# A helical minibinder against a Bacillaceae SRPBCC family protein

The binder covers a largely nonpolar surface of an SRPBCC family protein from Bacillaceae, formed by several loops and one side of a helix. It has 81 residues and meets the target with two helices. All structures and binding outcomes here are computed predictions, not measurements.

Target sequence: MFSGEFTYETTIHDKKEDVWEFFLYTSNLEKLSGFPKVKVVDGERTEEGETIQLQIKGGLVSPVWKARITEVNEGNYFIDKGEKLPFPFITWQHIHRFIEEDNMTIMKDEVAYTSWLPPAVVKTGLKQMFKDREKKIKTIFS

Starting binder sequence: HHHHESKGETKKEKEEDLEEQILVMIEFVEFIVRIMLKDAKEDDGDDEKNSEKTIIKIIRVVIELIDAFIRYLEEKMKALN

Each design is compared with its parent, the best design up to that point. Changes always refer to binder residues.

## The target's loops and helix

Design 1 carries E20K, in helix 1, where the glutamate rests against target P63. It is a poorer predicted binder and is dropped. The lysine variant has no reliable bound arrangement, so contacts cannot show why the charge reversal is costly.

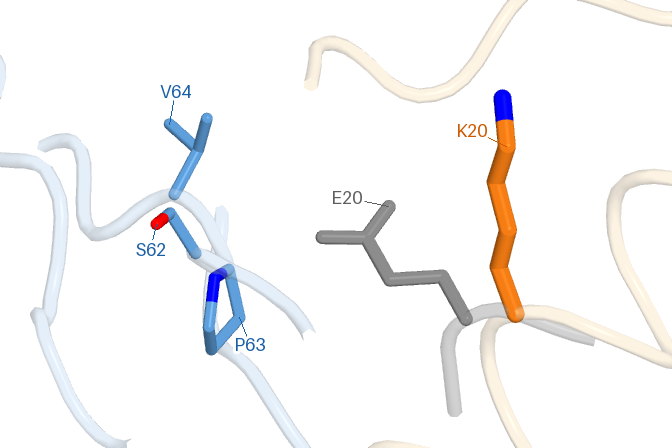
E20K near target S62, P63 and V64, with the old side chain gray, the new one orange and target residues blue. Throughout, dashed lines are the polar contacts of just the one model drawn; the discussion ignores those that don't recur across predictions.

Design 2 applies F31V to a helix 1 ring that touches target F35, G125 and Q128. The predicted effect is neutral, and the parent stays. Valine reaches only F35, but binder V24 and I35 gain contacts, which may compensate.

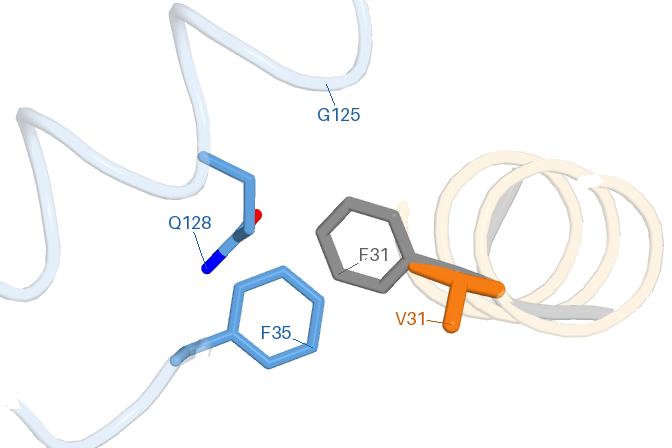
F31V beside target F35, G125 and Q128.

In design 3, A68L enlarges a helix 2 residue that grazes target W116 and L117. The change is computed to be unfavorable and is discarded. No dependable complex emerges; leucine may be too bulky to fit here without disturbing the interface.

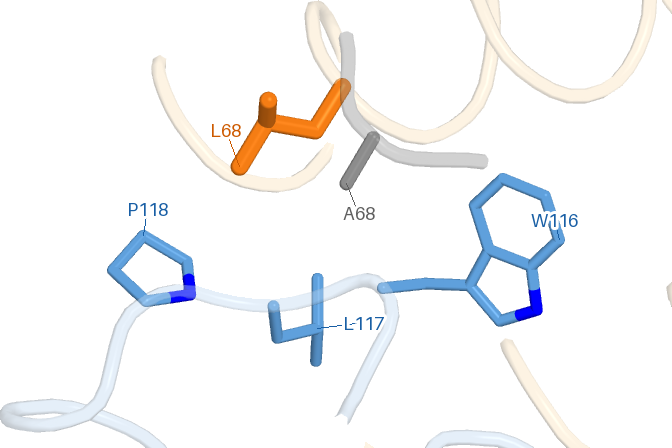
A68L with target W116, L117 and P118.

Design 4 combines E27D+R71K. In helix 1, E27 lies against target G58 and L60 and hydrogen-bonds to the backbone of L60 and V61; in helix 2, R71 rests on target W116. This is a better predicted binder and becomes the parent. Aspartate keeps those bonds and adds the G59 backbone, while lysine stays on W116. Binder L23 and I26 now meet target L60, and binder V24 meets target V61. The shorter acid plausibly draws the loop closer, although neither change is tested alone.

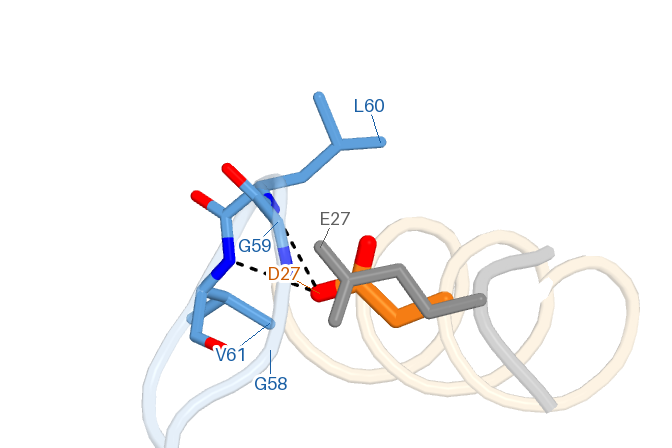
E27D at the target loop of G58, G59, L60 and V61.

Design 5, D27G+F31H, replaces that loop-binding aspartate and the ring now touching target F35, P36 and G125. The predicted effect is strongly negative, and both changes are rejected. Glycine makes no stable contact, and histidine retains only F35. Losing the hydrogen bonds is a likely cause, but a polar ring on a nonpolar patch may contribute.

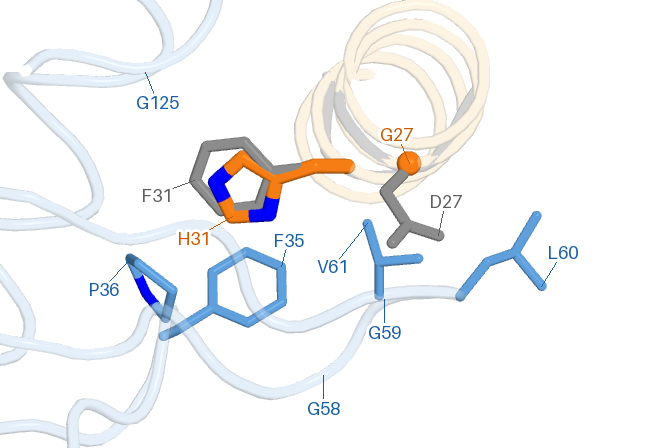
D27G+F31H with target F35, P36, G58 to V61 and G125.

## Around target W116, L117 and F35

Design 6 makes R34N+E75D, at residues lying against target F35 and W116, respectively. Predicted binding is essentially unchanged, so the parent stands. Asparagine loses F35 while aspartate keeps W116, suggesting that the arginine contact is dispensable.

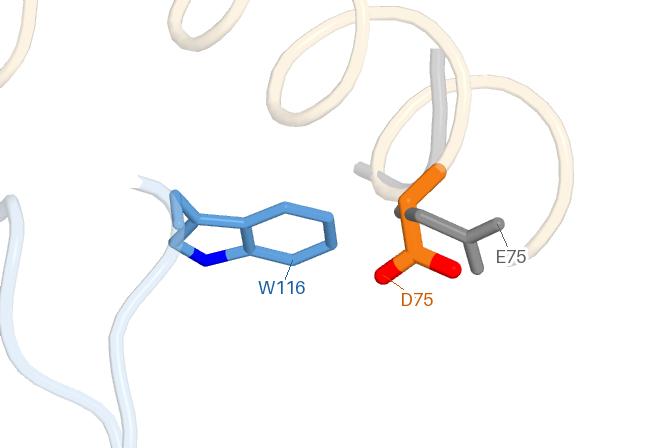
E75D next to target W116.

In design 7, L65M alters a helix 2 leucine in contact with target L117. The change is computed to be favorable and is carried forward. Methionine touches both L117 and V121, and binder E64 gains target P118, although binder V61 and A68 loosen their contacts. A longer, flexible nonpolar chain probably spans this patch more easily than branched leucine.

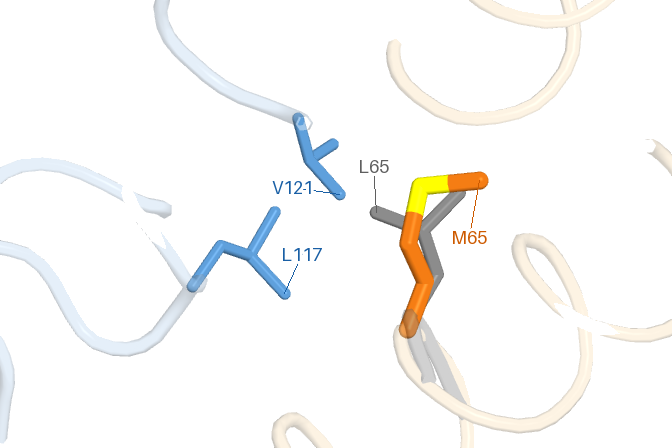
L65M with target L117 and V121.

Design 8 pairs L23K+E64F. The leucine sits on target L60 and V61, and the glutamate on target P118. The result is a poorer predicted binder, which is set aside. Lysine keeps the loop contacts and phenylalanine adds target F2, but binder E20 and V24 lose target V61, and binder Q21 loses its hydrogen bond to the target F87 backbone. Either change could be unsettling helix 1.

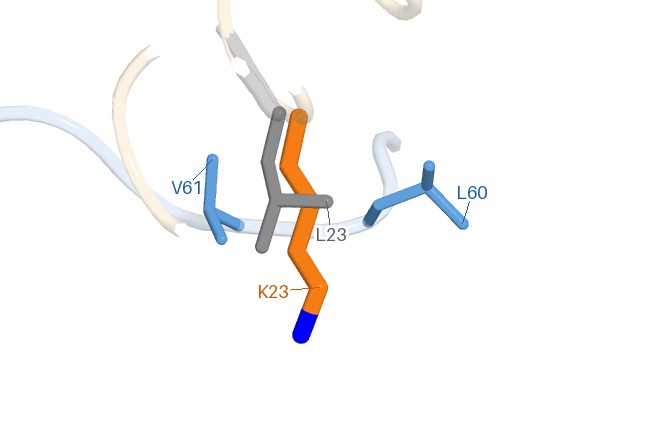
L23K against target L60 and V61.

## The target helix and neighboring loops

Design 9 uses I35V to shorten a helix 1 side chain on target T124 and Q128. The change is computed to be neutral and is not kept. Valine reaches both residues, so the extra carbon appears unnecessary.

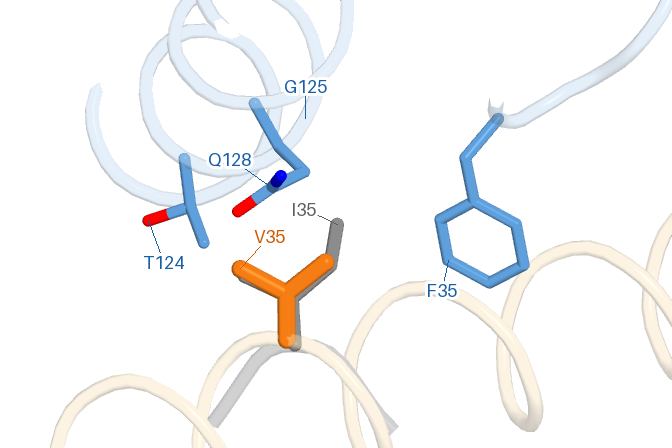
I35V among target F35, T124, G125 and Q128.

Design 10 introduces V61P+A68L in helix 2, where the valine only brushes target V121 and the alanine lightly touches target W116 and L117. It is a much poorer predicted binder and is discarded. Proline has no lasting contact, leucine meets L117 and P118, and binder Q21 loses its hydrogen bond. Proline tends to disrupt helices and may compound the penalty that A68L shows alone.

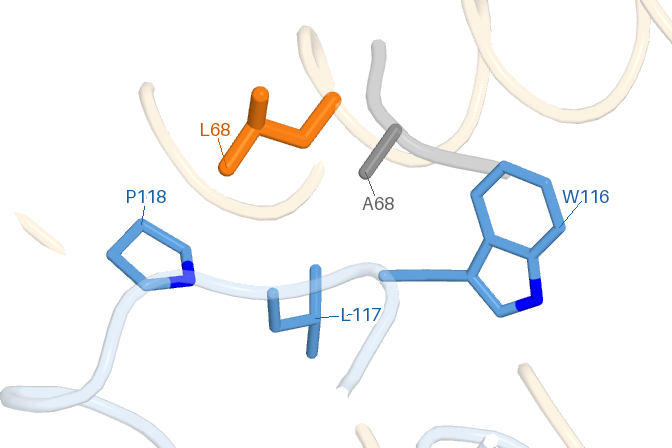
A68L beside target W116, L117 and P118.

In design 11, E75H replaces the glutamate on target W116. The predicted effect is negligible, leaving the parent in place. Histidine touches the same ring, so a negative charge seems inessential here.

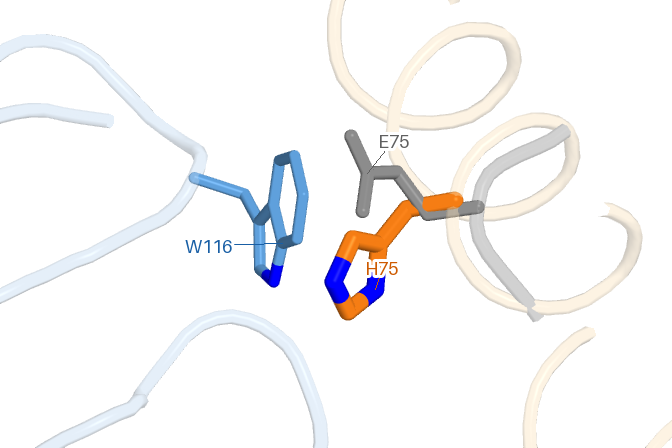
E75H alongside target W116.

Design 12 applies I32H to a helix 1 isoleucine seated on target V121 and T124. The change is computed to be highly unfavorable and is rejected. Histidine keeps T124 and hydrogen-bonds to the V121 backbone, but no longer nestles against that valine. The bond probably cannot repay the cost of burying a polar ring in place of a nonpolar chain.

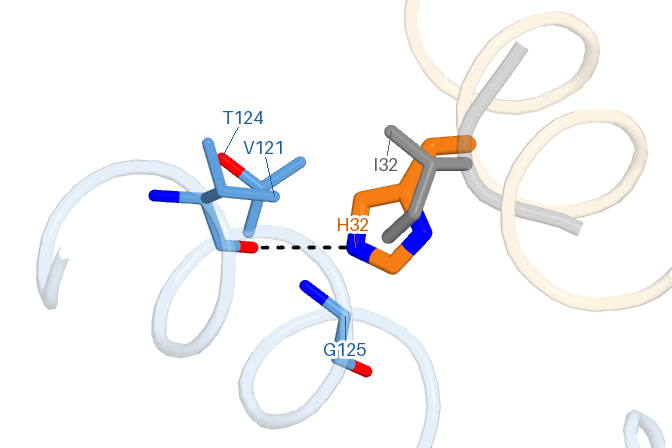
I32H facing target V121, T124 and G125.

Design 13 combines M65R+Y72Q in helix 2. The methionine covers target L117 and V121, and the tyrosine target F87 and W116. The predicted effect is strongly negative, so the parent is retained. Neither new residue holds a stable contact, and the binder shifts on the target. Both patches probably suit polar side chains poorly, though the two contributions cannot be separated.

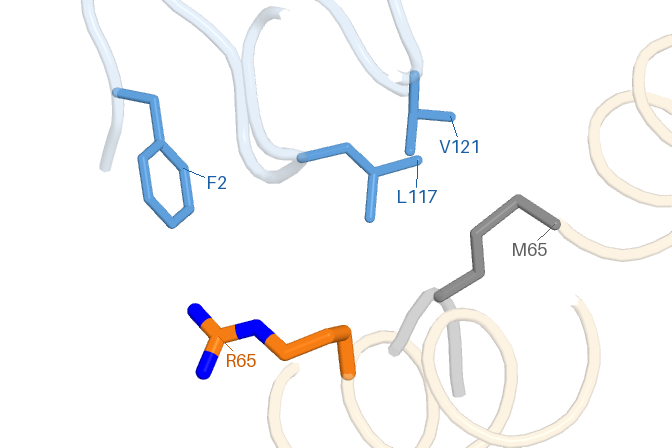
M65R with target F2, L117 and V121.

Design 14, M25I+F31L, changes helix 1 where methionine meets target F87 and phenylalanine meets target F35, P36 and G125. It is a poorer predicted binder and is dropped. Isoleucine keeps F87, leucine keeps only F35, and binder F69 loses target F87. Since F31V gives up similar coverage without penalty in an earlier parent, the missing ring is not a sufficient explanation.

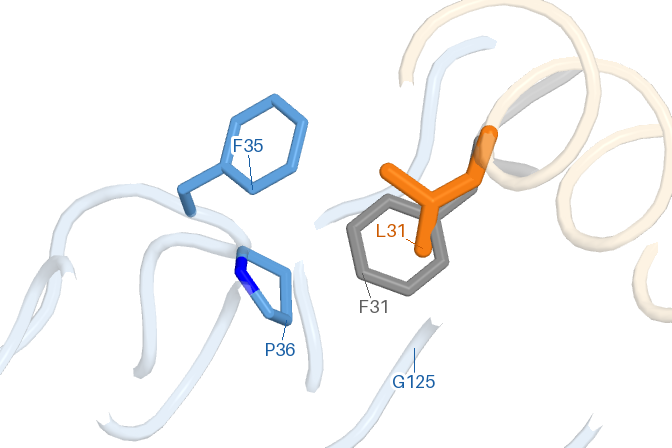
F31L near target F35, P36 and G125.

## Target F87, L60 and the flanking surface

In design 15, Y72M replaces the tyrosine bridging target F87 and W116. Predicted binding is comparable, and the parent stays. Methionine touches both rings, suggesting that nonpolar bulk can substitute for an aromatic group. Binder Q21 loses its hydrogen bond here too, without evident cost.

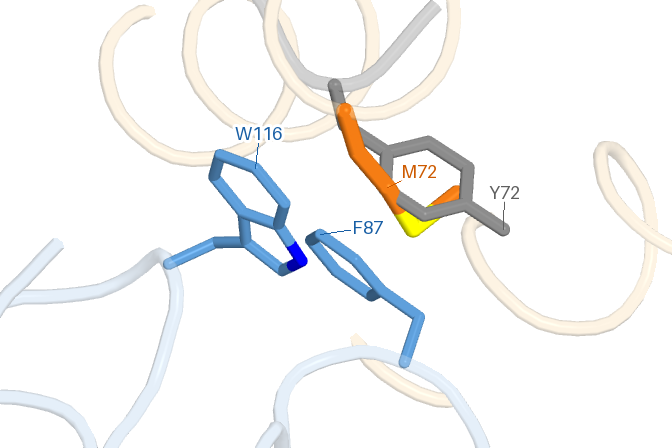
Y72M with target F87 and W116.

Design 16 makes I26V in helix 1, at a residue touching target L60. The predicted effect is neutral, and the change is not adopted. Valine preserves the contact and apparently offers enough nonpolar surface.

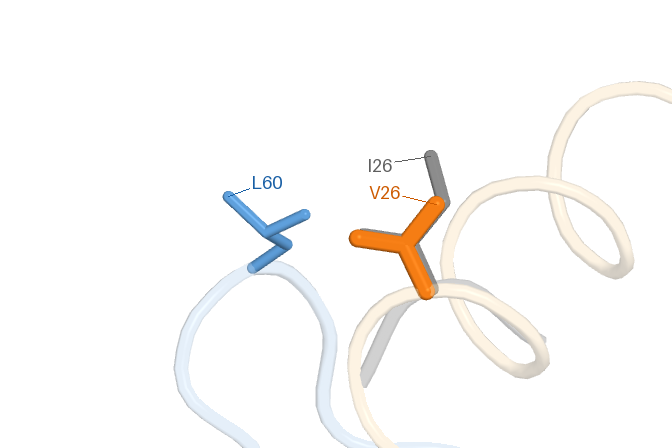
I26V next to target L60.

Design 17 carries F28L, replacing a helix 1 ring that lies on target P88 and L117. It is a better predicted binder and becomes the parent. Leucine keeps P88 and trades L117 for F87. The smaller nonpolar side chain may fit this loop more closely, while binder M65 continues to cover target L117.

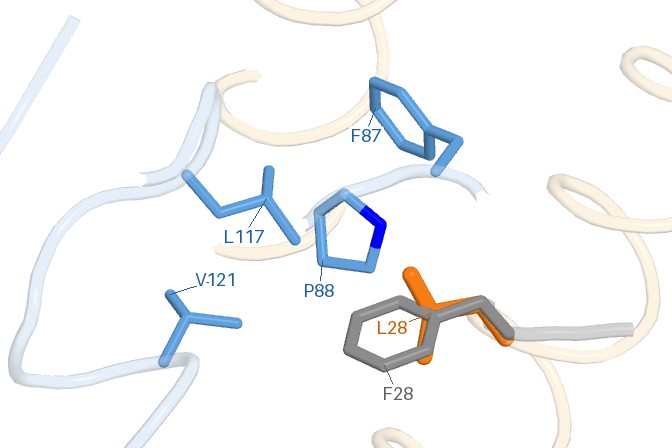
F28L among target F87, P88, L117 and V121.

Design 18 introduces L23G+I35A, trimming the residues on target L60 and V61 and on target T124 and Q128, respectively. The pair is computed to be neutral and is not retained. Glycine scarcely reaches the loop, and alanine keeps only Q128. New salt bridges, from binder D39 to target K127 and binder E42 to target K131, may offset the lost packing.

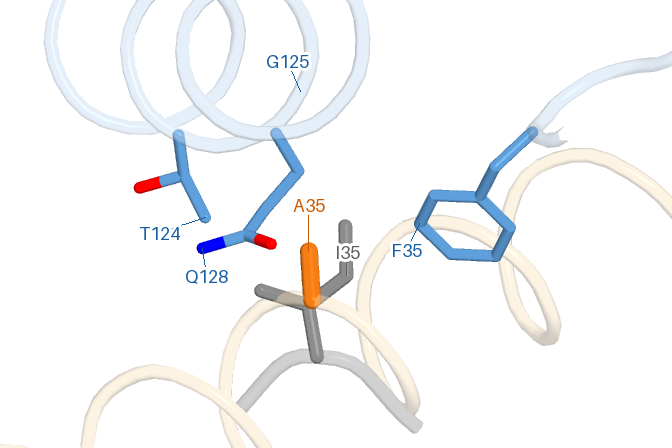
I35A with target F35, T124, G125 and Q128.

In design 19, E64L replaces a helix 2 glutamate that only skims target P118 and V121. The predicted effect is negligible, so the parent stands. Leucine settles against P118, but this contact is probably too peripheral to matter much.

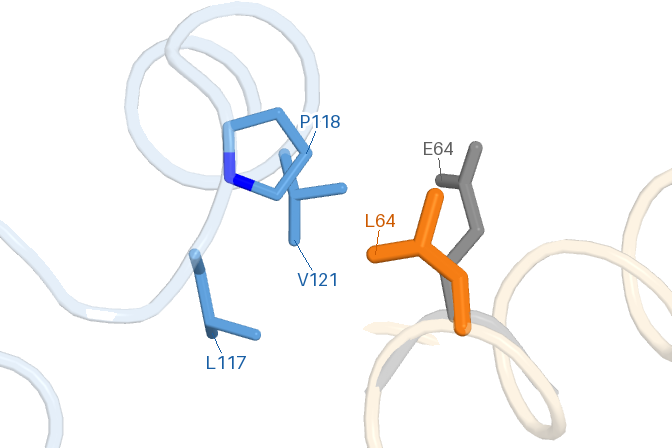
E64L near target L117, P118 and V121.

## The interface as a whole

The best design is design 17, which carries E27D+F28L+L65M+R71K. It is a far better predicted binder than the starting sequence, and its interface is modelled with confidence.

Final binder sequence: HHHHESKGETKKEKEEDLEEQILVMIDLVEFIVRIMLKDAKEDDGDDEKNSEKTIIKIIRVVIEMIDAFIKYLEEKMKALN

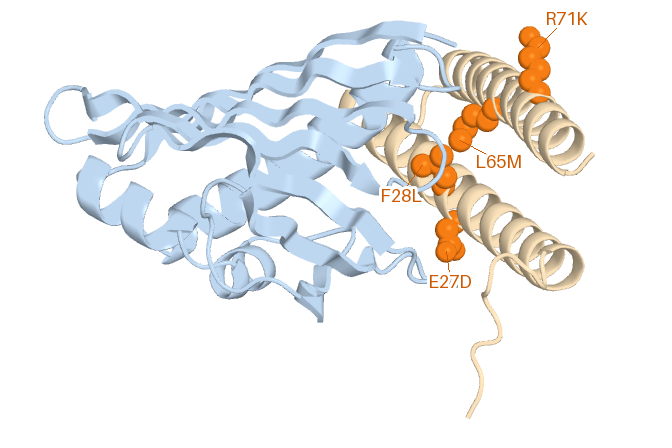
The final complex, with the target pale blue, the binder pale orange and side chains that differ from the start as orange spheres.

The predictions favor a nonpolar binder face with a polar anchor at position 27. There, aspartate hydrogen-bonds to the backbone of target L60 and V61, with binder L23, V24 and I26 packed around the same loop; its gain is seen only together with R71K. Leucine is preferred to phenylalanine at binder position 28, against target F87 and P88, and methionine to leucine at 65, against target L117 and V121. Binder position 32 favors nonpolar isoleucine on target V121, while 72 accepts tyrosine or methionine across target F87 and W116.

Binder positions 26, 35, 64 and 75 tolerate some variation, and 31 accepts valine in the starting design. The predictions argue against lysine at 20, histidine at 32 and leucine in place of the small alanine at 68. On the evidence of paired changes, they also discourage removing the acid at 27, placing proline in helix 2, and putting strongly polar residues at 65 and 72.